# Exploring a minibinder for a Henriciella DUF3617 family protein

The target is a DUF3617 family protein from Henriciella.

Target sequence: MIARPALAASLLMLTGLASPATAQSSVPLPPNLAGLWSFEADLEAICKFNGHARLMPTSDPARFDCELTAEQDCPAADVHYIVQQSCSVDIVDGVATVRSTIETFLVGEPTNGYLPDNFQLVIHDESHLEGVLLGSGAYPAEWRRAEGAIS

Starting binder sequence: MKFTRFEVGELLTDGALKQFREMGIPEPELYERLEGLTRIEAVKEHVRLLRIVQKRRRRRRRRNRFFFRR

Predicted starting complex, target first:
């Protein structure tokens, strides 16, 4: 809203130098989630679900590219999956939304019954995310830094 | 800041709705509880509801084993 009065008609020949940056200079930066993460979800006694993700920054500080590998081990059902996925992470209003696409089944027969592992996570701080895993069902989930889960 | 009805739908996947329904929490009640919360509040409430479902499921399993013992 505030950027509109700064018309600055004198900028006619300068492309992109002032226009996009002047509108948003006062907005606080979102948390920096780049790096390595360990995650798990509570599938009760049915399965063990855990994995790792690597988040990489993009030109948008509220958006990260990512890749994750999830392991799901359900011994009572004789089911074991290790699945590599590509993903994106968007931060909106203190929540990180992870949207995934299945790339490779490292363990287990490929199946359409394995849905991508999506998450919605409240950001407690830059080392701790907590929320829900959204796959074929919904389960409480937690993400912590893989290399230094210092609490 | 309010969680829209569309965004609540993103939390309430078909699988989630089935889990809640099986444990006695029907879809209209879920939308009523989550709609209008902030995004953080909605995720936290979803987690709380999932924990209730898990506790009810554990209680049901213990009760079933007790009834079948001799």
């Amino acid at each position: 809203m505030i950027a509109r009065p700064a018309l600055a008609a004198s900028l006619l020949m300068l492309t992109g130098l002032a226009s996009p940056a002047t509108a948003q200079s006062s907005v606080p930066l979102p948390p920096n989630l780049a790096g390595l993460w360990s995650f798990e979800a509570d599938l009760e006694a049915i399965c063990k679900f855990n994995g790792h993700a690597r988040l990489m920054p993009t030109s948008d500080p509220a958006r990260f590219d990512c890749e994750l590998t999830a392991e799901q081990d359900c011994p009572a059902a004789d089911v074991h999956y290790i699945v590599q996925q590509s993903c994106s992470v968007d931060i909106v209003d203190g929540v990180a939304t992870v949207r995934s696409t299945i790339e490779t089944f490292l363990v287990g027969e490929p199946t359409n019954g394995y849905l991508p592992d999506n998450f919605q996570l409240v950001i407690h701080d830059e080392s701790h995310l907590e929320g829900v895993l959204l796959g074929s069902g919904a389960y409480p989930a937690e993400w912590r830094r893989a290399e230094g889960a210092i609490s | 800041m309010k969680f829209t009805r569309f965004e609540v739908g993103e939390l309430l996947t078909d699988g989630a709705l089935k889990q809640f329904r099986e444990m006695g929490i029907p879809e209209p009640e879920l939308y009523e509880r989550l709609e209008g919360l902030t995004r953080i509040e909605a995720v936290k409430e979803h987690v709380r509801l999932l924990r209730i479902v898990q506790k009810r499921r554990r209680r049901r399993r213990r009760r079933n084993r007790f009834f079948f013992r001799r």

Nothing here is measured experimentally: all structures and binding effects are computed predictions.

## Helix 4 and its neighbors

If we make p.Val43Met and p.Leu50Ile in the binder's helix 4, do we lose affinity? Yes, predicted affinity falls sharply against the incumbent, the best design so far, which here is the starting binder. Met43 keeps valine's contacts with target Val95, Gln120 and Val122 and adds Val132, but Ile50 loses target Tyr139, and binder Ile40 loses target Val122. The longer methionine may crowd the interface, although this trial cannot separate the two mutations.

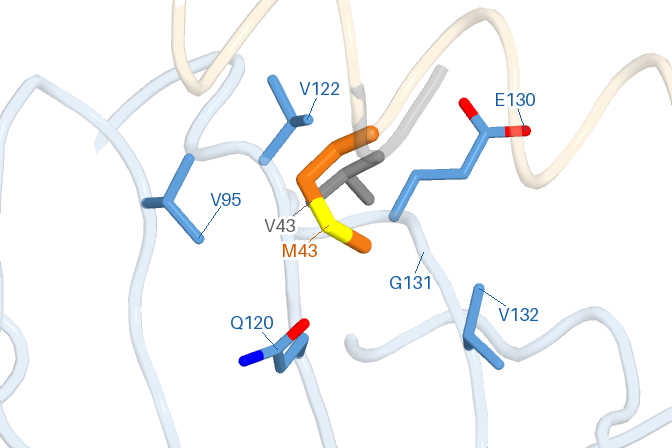
Mutation p.Val43Met near target Val95, Gln120, Val122 and Val132, with the old side chain gray, the new one orange and target residues blue. Dashes in these pictures mark polar contacts in a single prediction; the text follows the consensus of the predictions, so the two can differ.

Following p.Gln54Glu and p.Arg57Leu, how does the binder compare with the incumbent? It is predicted to bind worse. Binder Gln54 hydrogen-bonds to the backbone of target Asp42 and rests against Glu44 and Pro140, while binder Arg57 forms a salt bridge with Glu44. Both replacements merely graze the target. Adding a negative charge and removing a positive one probably suits this acidic patch poorly.

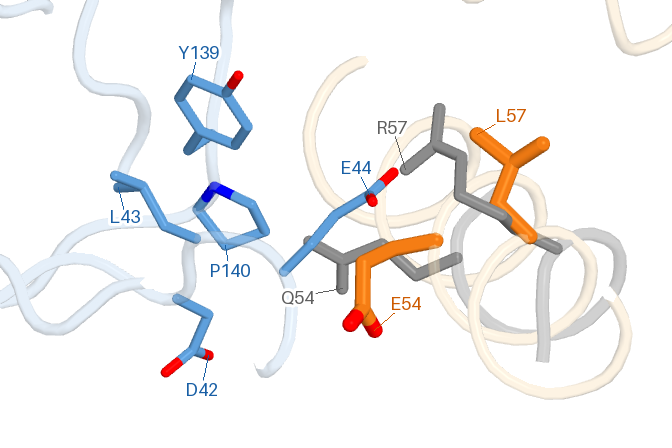
Mutations p.Gln54Glu and p.Arg57Leu near target Asp42, Glu44 and Pro140.

Does combining p.Arg39Glu with p.Val43Tyr weaken or strengthen the binder's grip? It greatly weakens the predicted grip. In the incumbent, Arg39 lies against target Val92, Asp93 and Val95, and Val43 nestles alongside. The variant has no reliable modelled placement, so its contacts are unknown. Repulsion from target Asp93 and the bulk of tyrosine are both plausible causes.

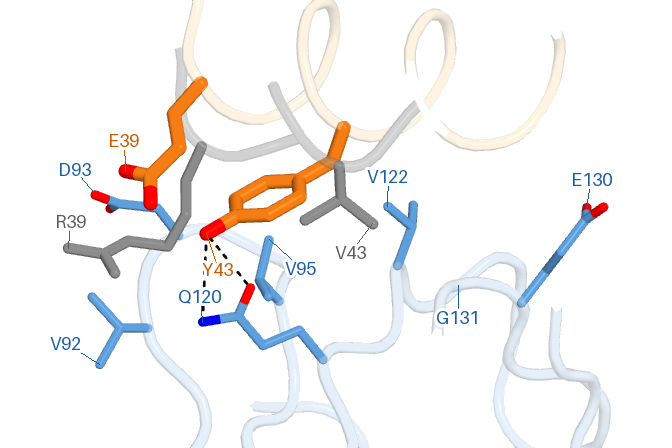
Mutations p.Arg39Glu and p.Val43Tyr near target Val92, Asp93, Val95 and Val122.

With p.Leu11Gln in helix 1 and p.Gln19Glu in helix 2, does the binder become less sticky? Yes, it is predicted to be less sticky. Binder Gln11 keeps leucine's contact with target Gln120 and adds a hydrogen bond. However, Glu19 loses glutamine's contact with target Gly137 and its hydrogen bond to the Ala138 backbone, and the binder shifts. Glutamate lacks the amide hydrogen-bond donor, which may contribute.

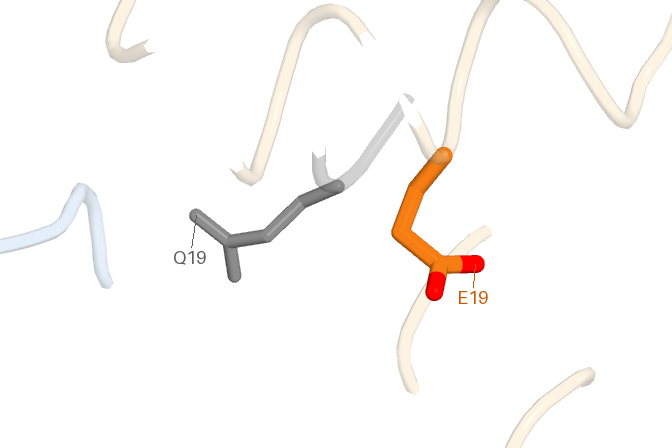
Mutation p.Gln19Glu, with the old binder laid onto the new pose and no target residue close enough to draw.

Would p.Ile40Val leave the binder binding any differently from the incumbent? No, predicted binding is essentially the same. Both side chains at this helix 4 position meet target Gly94 and Val122, so isoleucine's extra carbon seems dispensable. The incumbent stays.

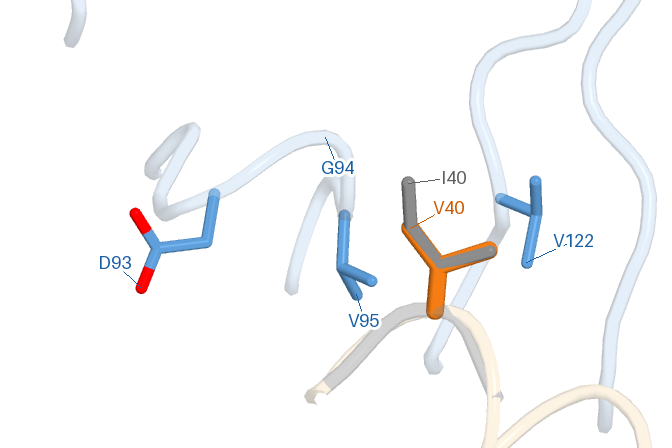
Mutation p.Ile40Val near target Gly94 and Val122.

If we make p.Glu7Asp and p.Leu50Val, do we lose affinity? No, predicted affinity rises, and this variant becomes the incumbent with both mutations. Binder position 7, in helix 1, has no lasting target contact either way. Val50 retains target Ala138, Tyr139 and Pro140 but gives up Val132, and binder Gln19 loses target Gly137. These contacts do not explain the gain. The smaller valine may seat more easily, but neither mutation is tested alone.

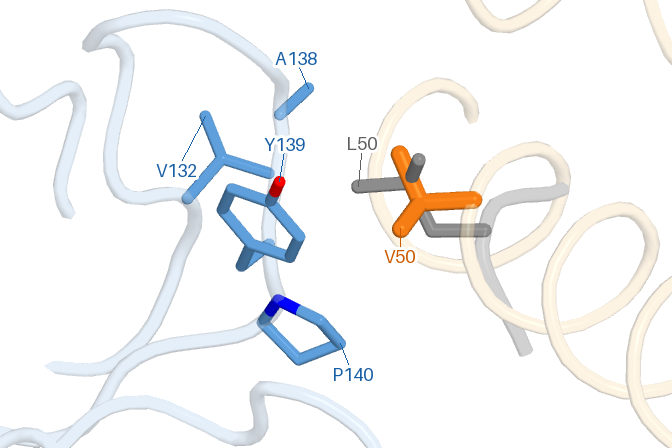
Mutation p.Leu50Val near target Val132, Ala138, Tyr139 and Pro140.

Following p.Gln19Trp and p.Arg39Leu, how does the binder compare with the new incumbent? It is predicted to bind far worse, with no dependable pose. Tryptophan replaces the amide that bonds to the backbone of target Ala138 with a bulky ring system, while leucine removes the positive charge beside target Asp93. Either could be responsible.

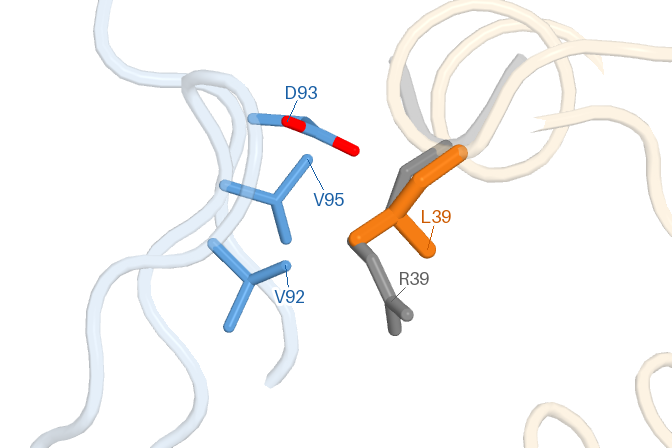
Mutation p.Arg39Leu near target Val92, Asp93 and Val95.

Does p.Val43Arg on its own weaken or strengthen the grip? The predicted grip is much weaker, and the binder cannot be placed with confidence. Binder Val43 fits against target Val95, Gln120 and Val122, a largely nonpolar spot ill suited to a long, charged side chain. Methionine and tyrosine here also accompany large losses, suggesting limited room, though only arginine is tested alone.

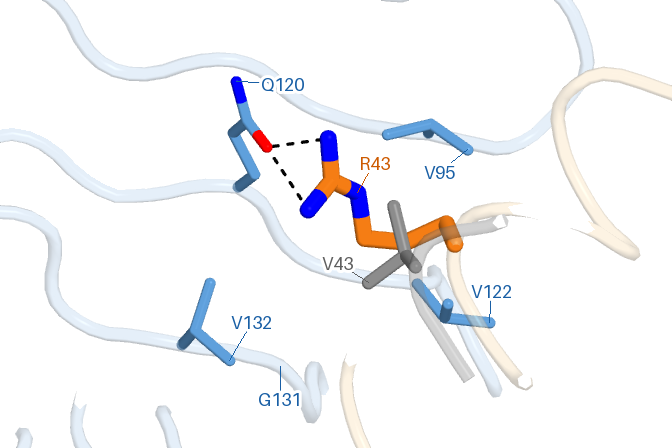
Mutation p.Val43Arg near target Val95, Gln120 and Val122.

With p.Ile40Val and p.Arg59Glu, does the binder become less sticky? No, it is predicted to be about equally sticky, and neither mutation is kept. Val40 again preserves the contacts with target Gly94 and Val122. Binder position 59, farther along helix 4, makes no steady contact with either charge, which probably explains why the reversal is tolerated.

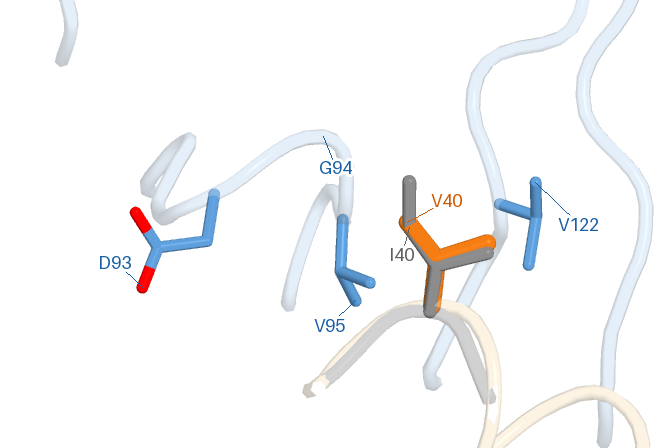
Mutation p.Ile40Val near target Asp93, Gly94, Val95 and Val122.

## The binder's amino-terminal end

Would p.Met1Asn leave the binder binding any differently? No, computed binding is much the same, so the incumbent stands. Methionine and asparagine in this terminal loop both only brush target Asp93, apparently too lightly for their chemistry to matter.

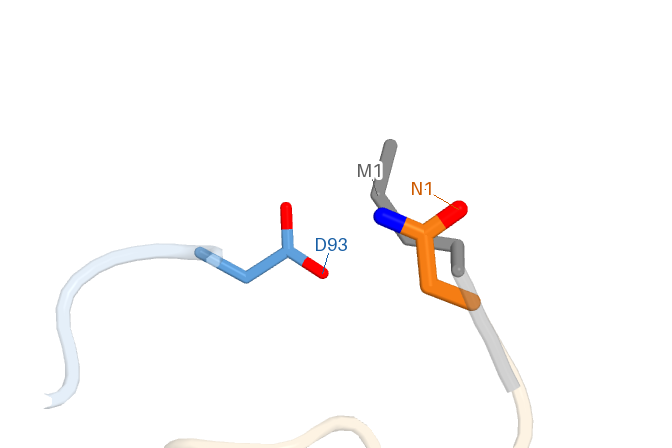
Mutation p.Met1Asn near target Asp93.

If we make p.Glu10Arg, do we lose affinity? Yes, predicted affinity falls steeply. Binder Glu10, in helix 1, forms a salt bridge with Arg99 on a target strand. The mutation breaks that bridge and puts two positive charges close together. With nothing else mutated, turning attraction into repulsion is the likely cause.

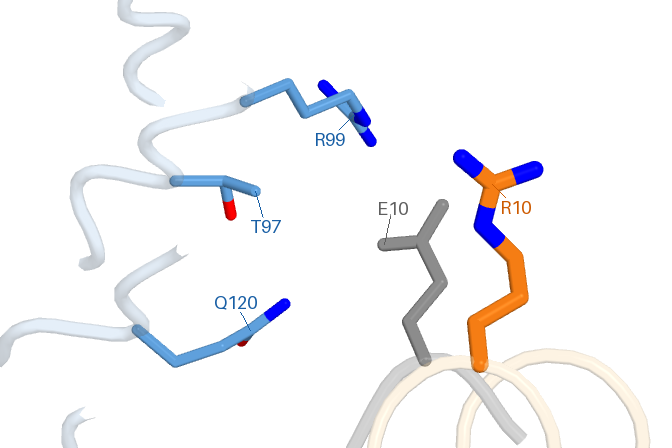
Mutation p.Glu10Arg near target Thr97, Arg99 and Gln120.

## Along helix 4 and around the rim

Following p.His46Phe, how does the binder compare with the incumbent? It is predicted to bind better, and the variant becomes the incumbent. Binder His46 touches only target Val132, whereas Phe46 also reaches Leu134 and Ala138. All three are nonpolar strand residues, so a slightly larger, hydrophobic ring probably covers them better than polar histidine does.

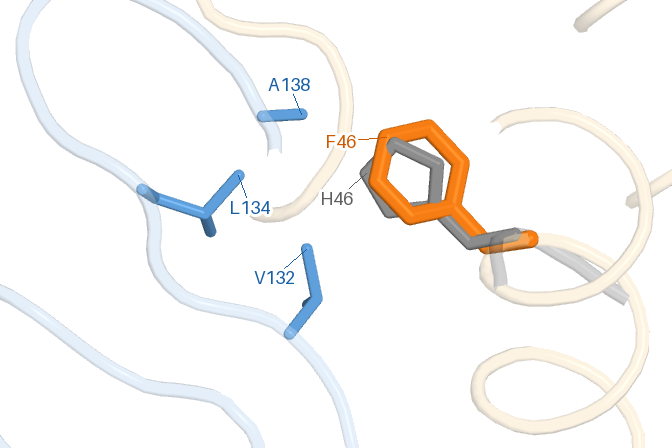
Mutation p.His46Phe near target Val132, Leu134 and Ala138.

Does p.Lys55Arg weaken or strengthen the grip? Neither: the predicted grip is essentially unchanged, and lysine stays. The swap preserves the positive charge, and neither side chain at this helix 4 position engages the target consistently.

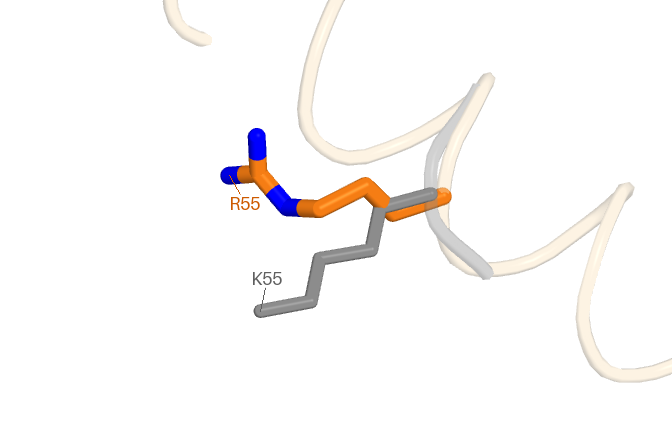
Mutation p.Lys55Arg, with no target residue close enough to draw.

With p.Ile40Val, now alongside Phe46, does the binder become less sticky? No, its predicted stickiness is about the same. Valine still meets target Gly94 and Val122, reinforcing the impression that either branched, nonpolar side chain serves. The incumbent keeps isoleucine.

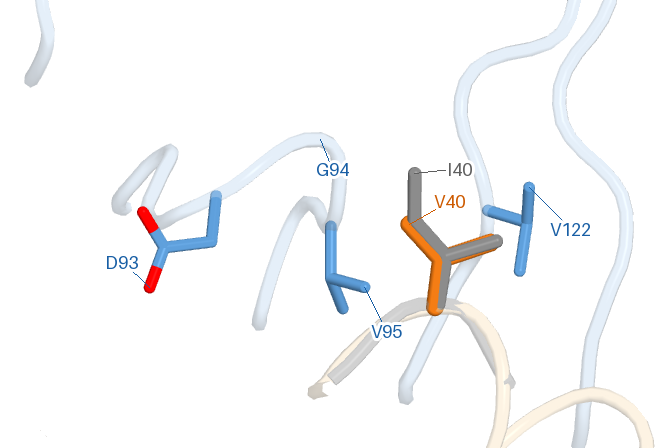
Mutation p.Ile40Val beside target Gly94, Val95 and Val122.

Would p.Met1Asn together with p.Arg56Lys leave the binder binding any differently? No, modelled binding is comparable, and neither mutation is carried forward. Asn1 skims target Asp93, where this incumbent's methionine has no stable contact, and binder position 56 stays clear of the target either way. Binder Phe46 loses its contact with target Leu134 at no evident cost.

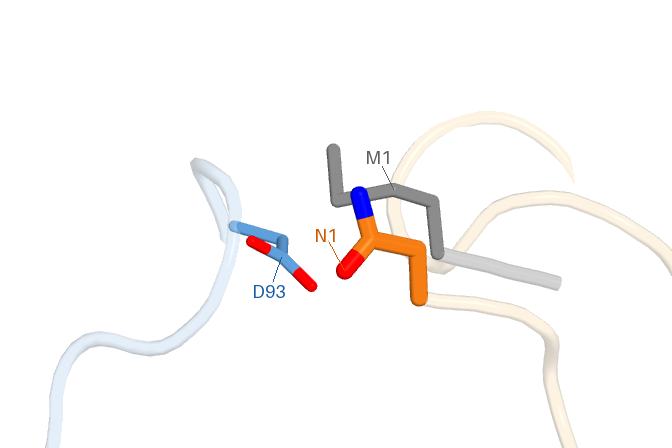
Mutation p.Met1Asn beside target Asp93.

If we make p.Met23Val, do we lose affinity? No, predicted affinity is kept, and the incumbent remains. This helix 2 position has no persistent target contact before or after. Elsewhere, binder Gln19 stops packing against target Ala138 and binder Phe46 against target Leu134, which suggests some play in these contacts.

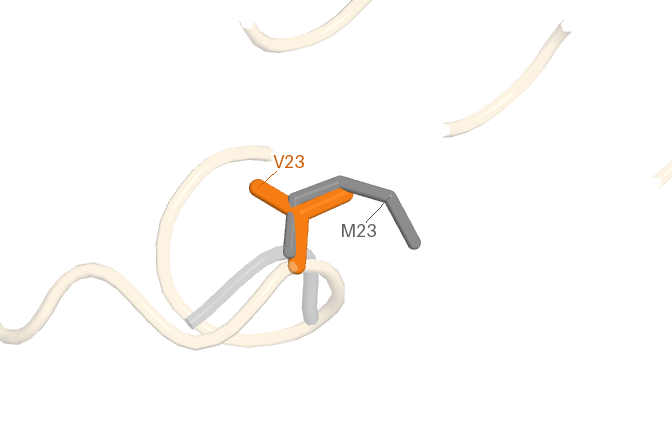
Mutation p.Met23Val, with no target residue near enough to be drawn.

## The whole interface

The best design carries p.Glu7Asp, p.His46Phe and p.Leu50Val. It is predicted to bind far better than the starting binder, with a confidently modelled interface.

Final binder sequence: MKFTRFDVGELLTDGALKQFREMGIPEPELYERLEGLTRIEAVKEFVRLVRIVQKRRRRRRRRNRFFFRR

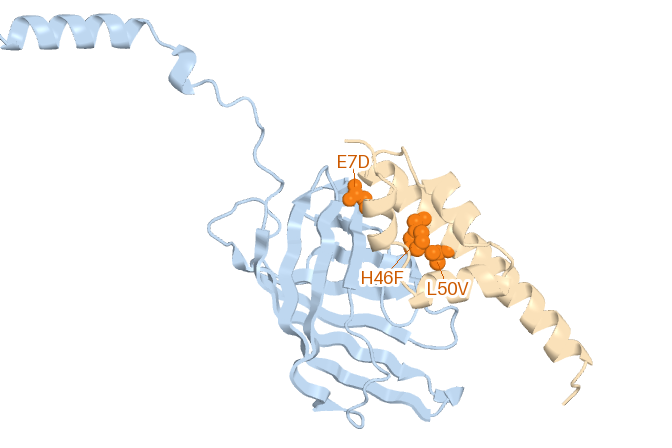
The final complex, with the target pale blue, the binder pale orange and the side chains that differ from the start as orange spheres.

The predictions favor a binder that lays a largely nonpolar face of helix 4 across the target's strands. That means a compact valine at binder position 43 against target Val95, Gln120 and Val122, and phenylalanine at 46 over Val132, Leu134 and Ala138. Isoleucine or valine serves at 40. Valine suits position 50, against target Ala138, Tyr139 and Pro140, although its benefit is not separated from that of Asp7.

Around this core, the predictions favor complementary charges and hydrogen bonds. The clearest case is binder Glu10 opposite target Arg99. Binder Arg51 pairs with target Asp42, and binder Arg57 and Arg61 with target Glu44, though Arg51 and Arg61 are never varied. Binder Gln19 and Gln54 bond to the target backbone at Ala138 and Asp42, and binder Arg39 lies beside target Asp93. These three and Arg57 look worth keeping, on evidence from paired mutations only.

The predictions argue against a positive charge at binder position 10, a long or bulky side chain at 43, and probably a negative charge facing the target's acidic residues. The substitutions tried at binder positions 1, 23, 55, 56 and 59 make little predicted difference.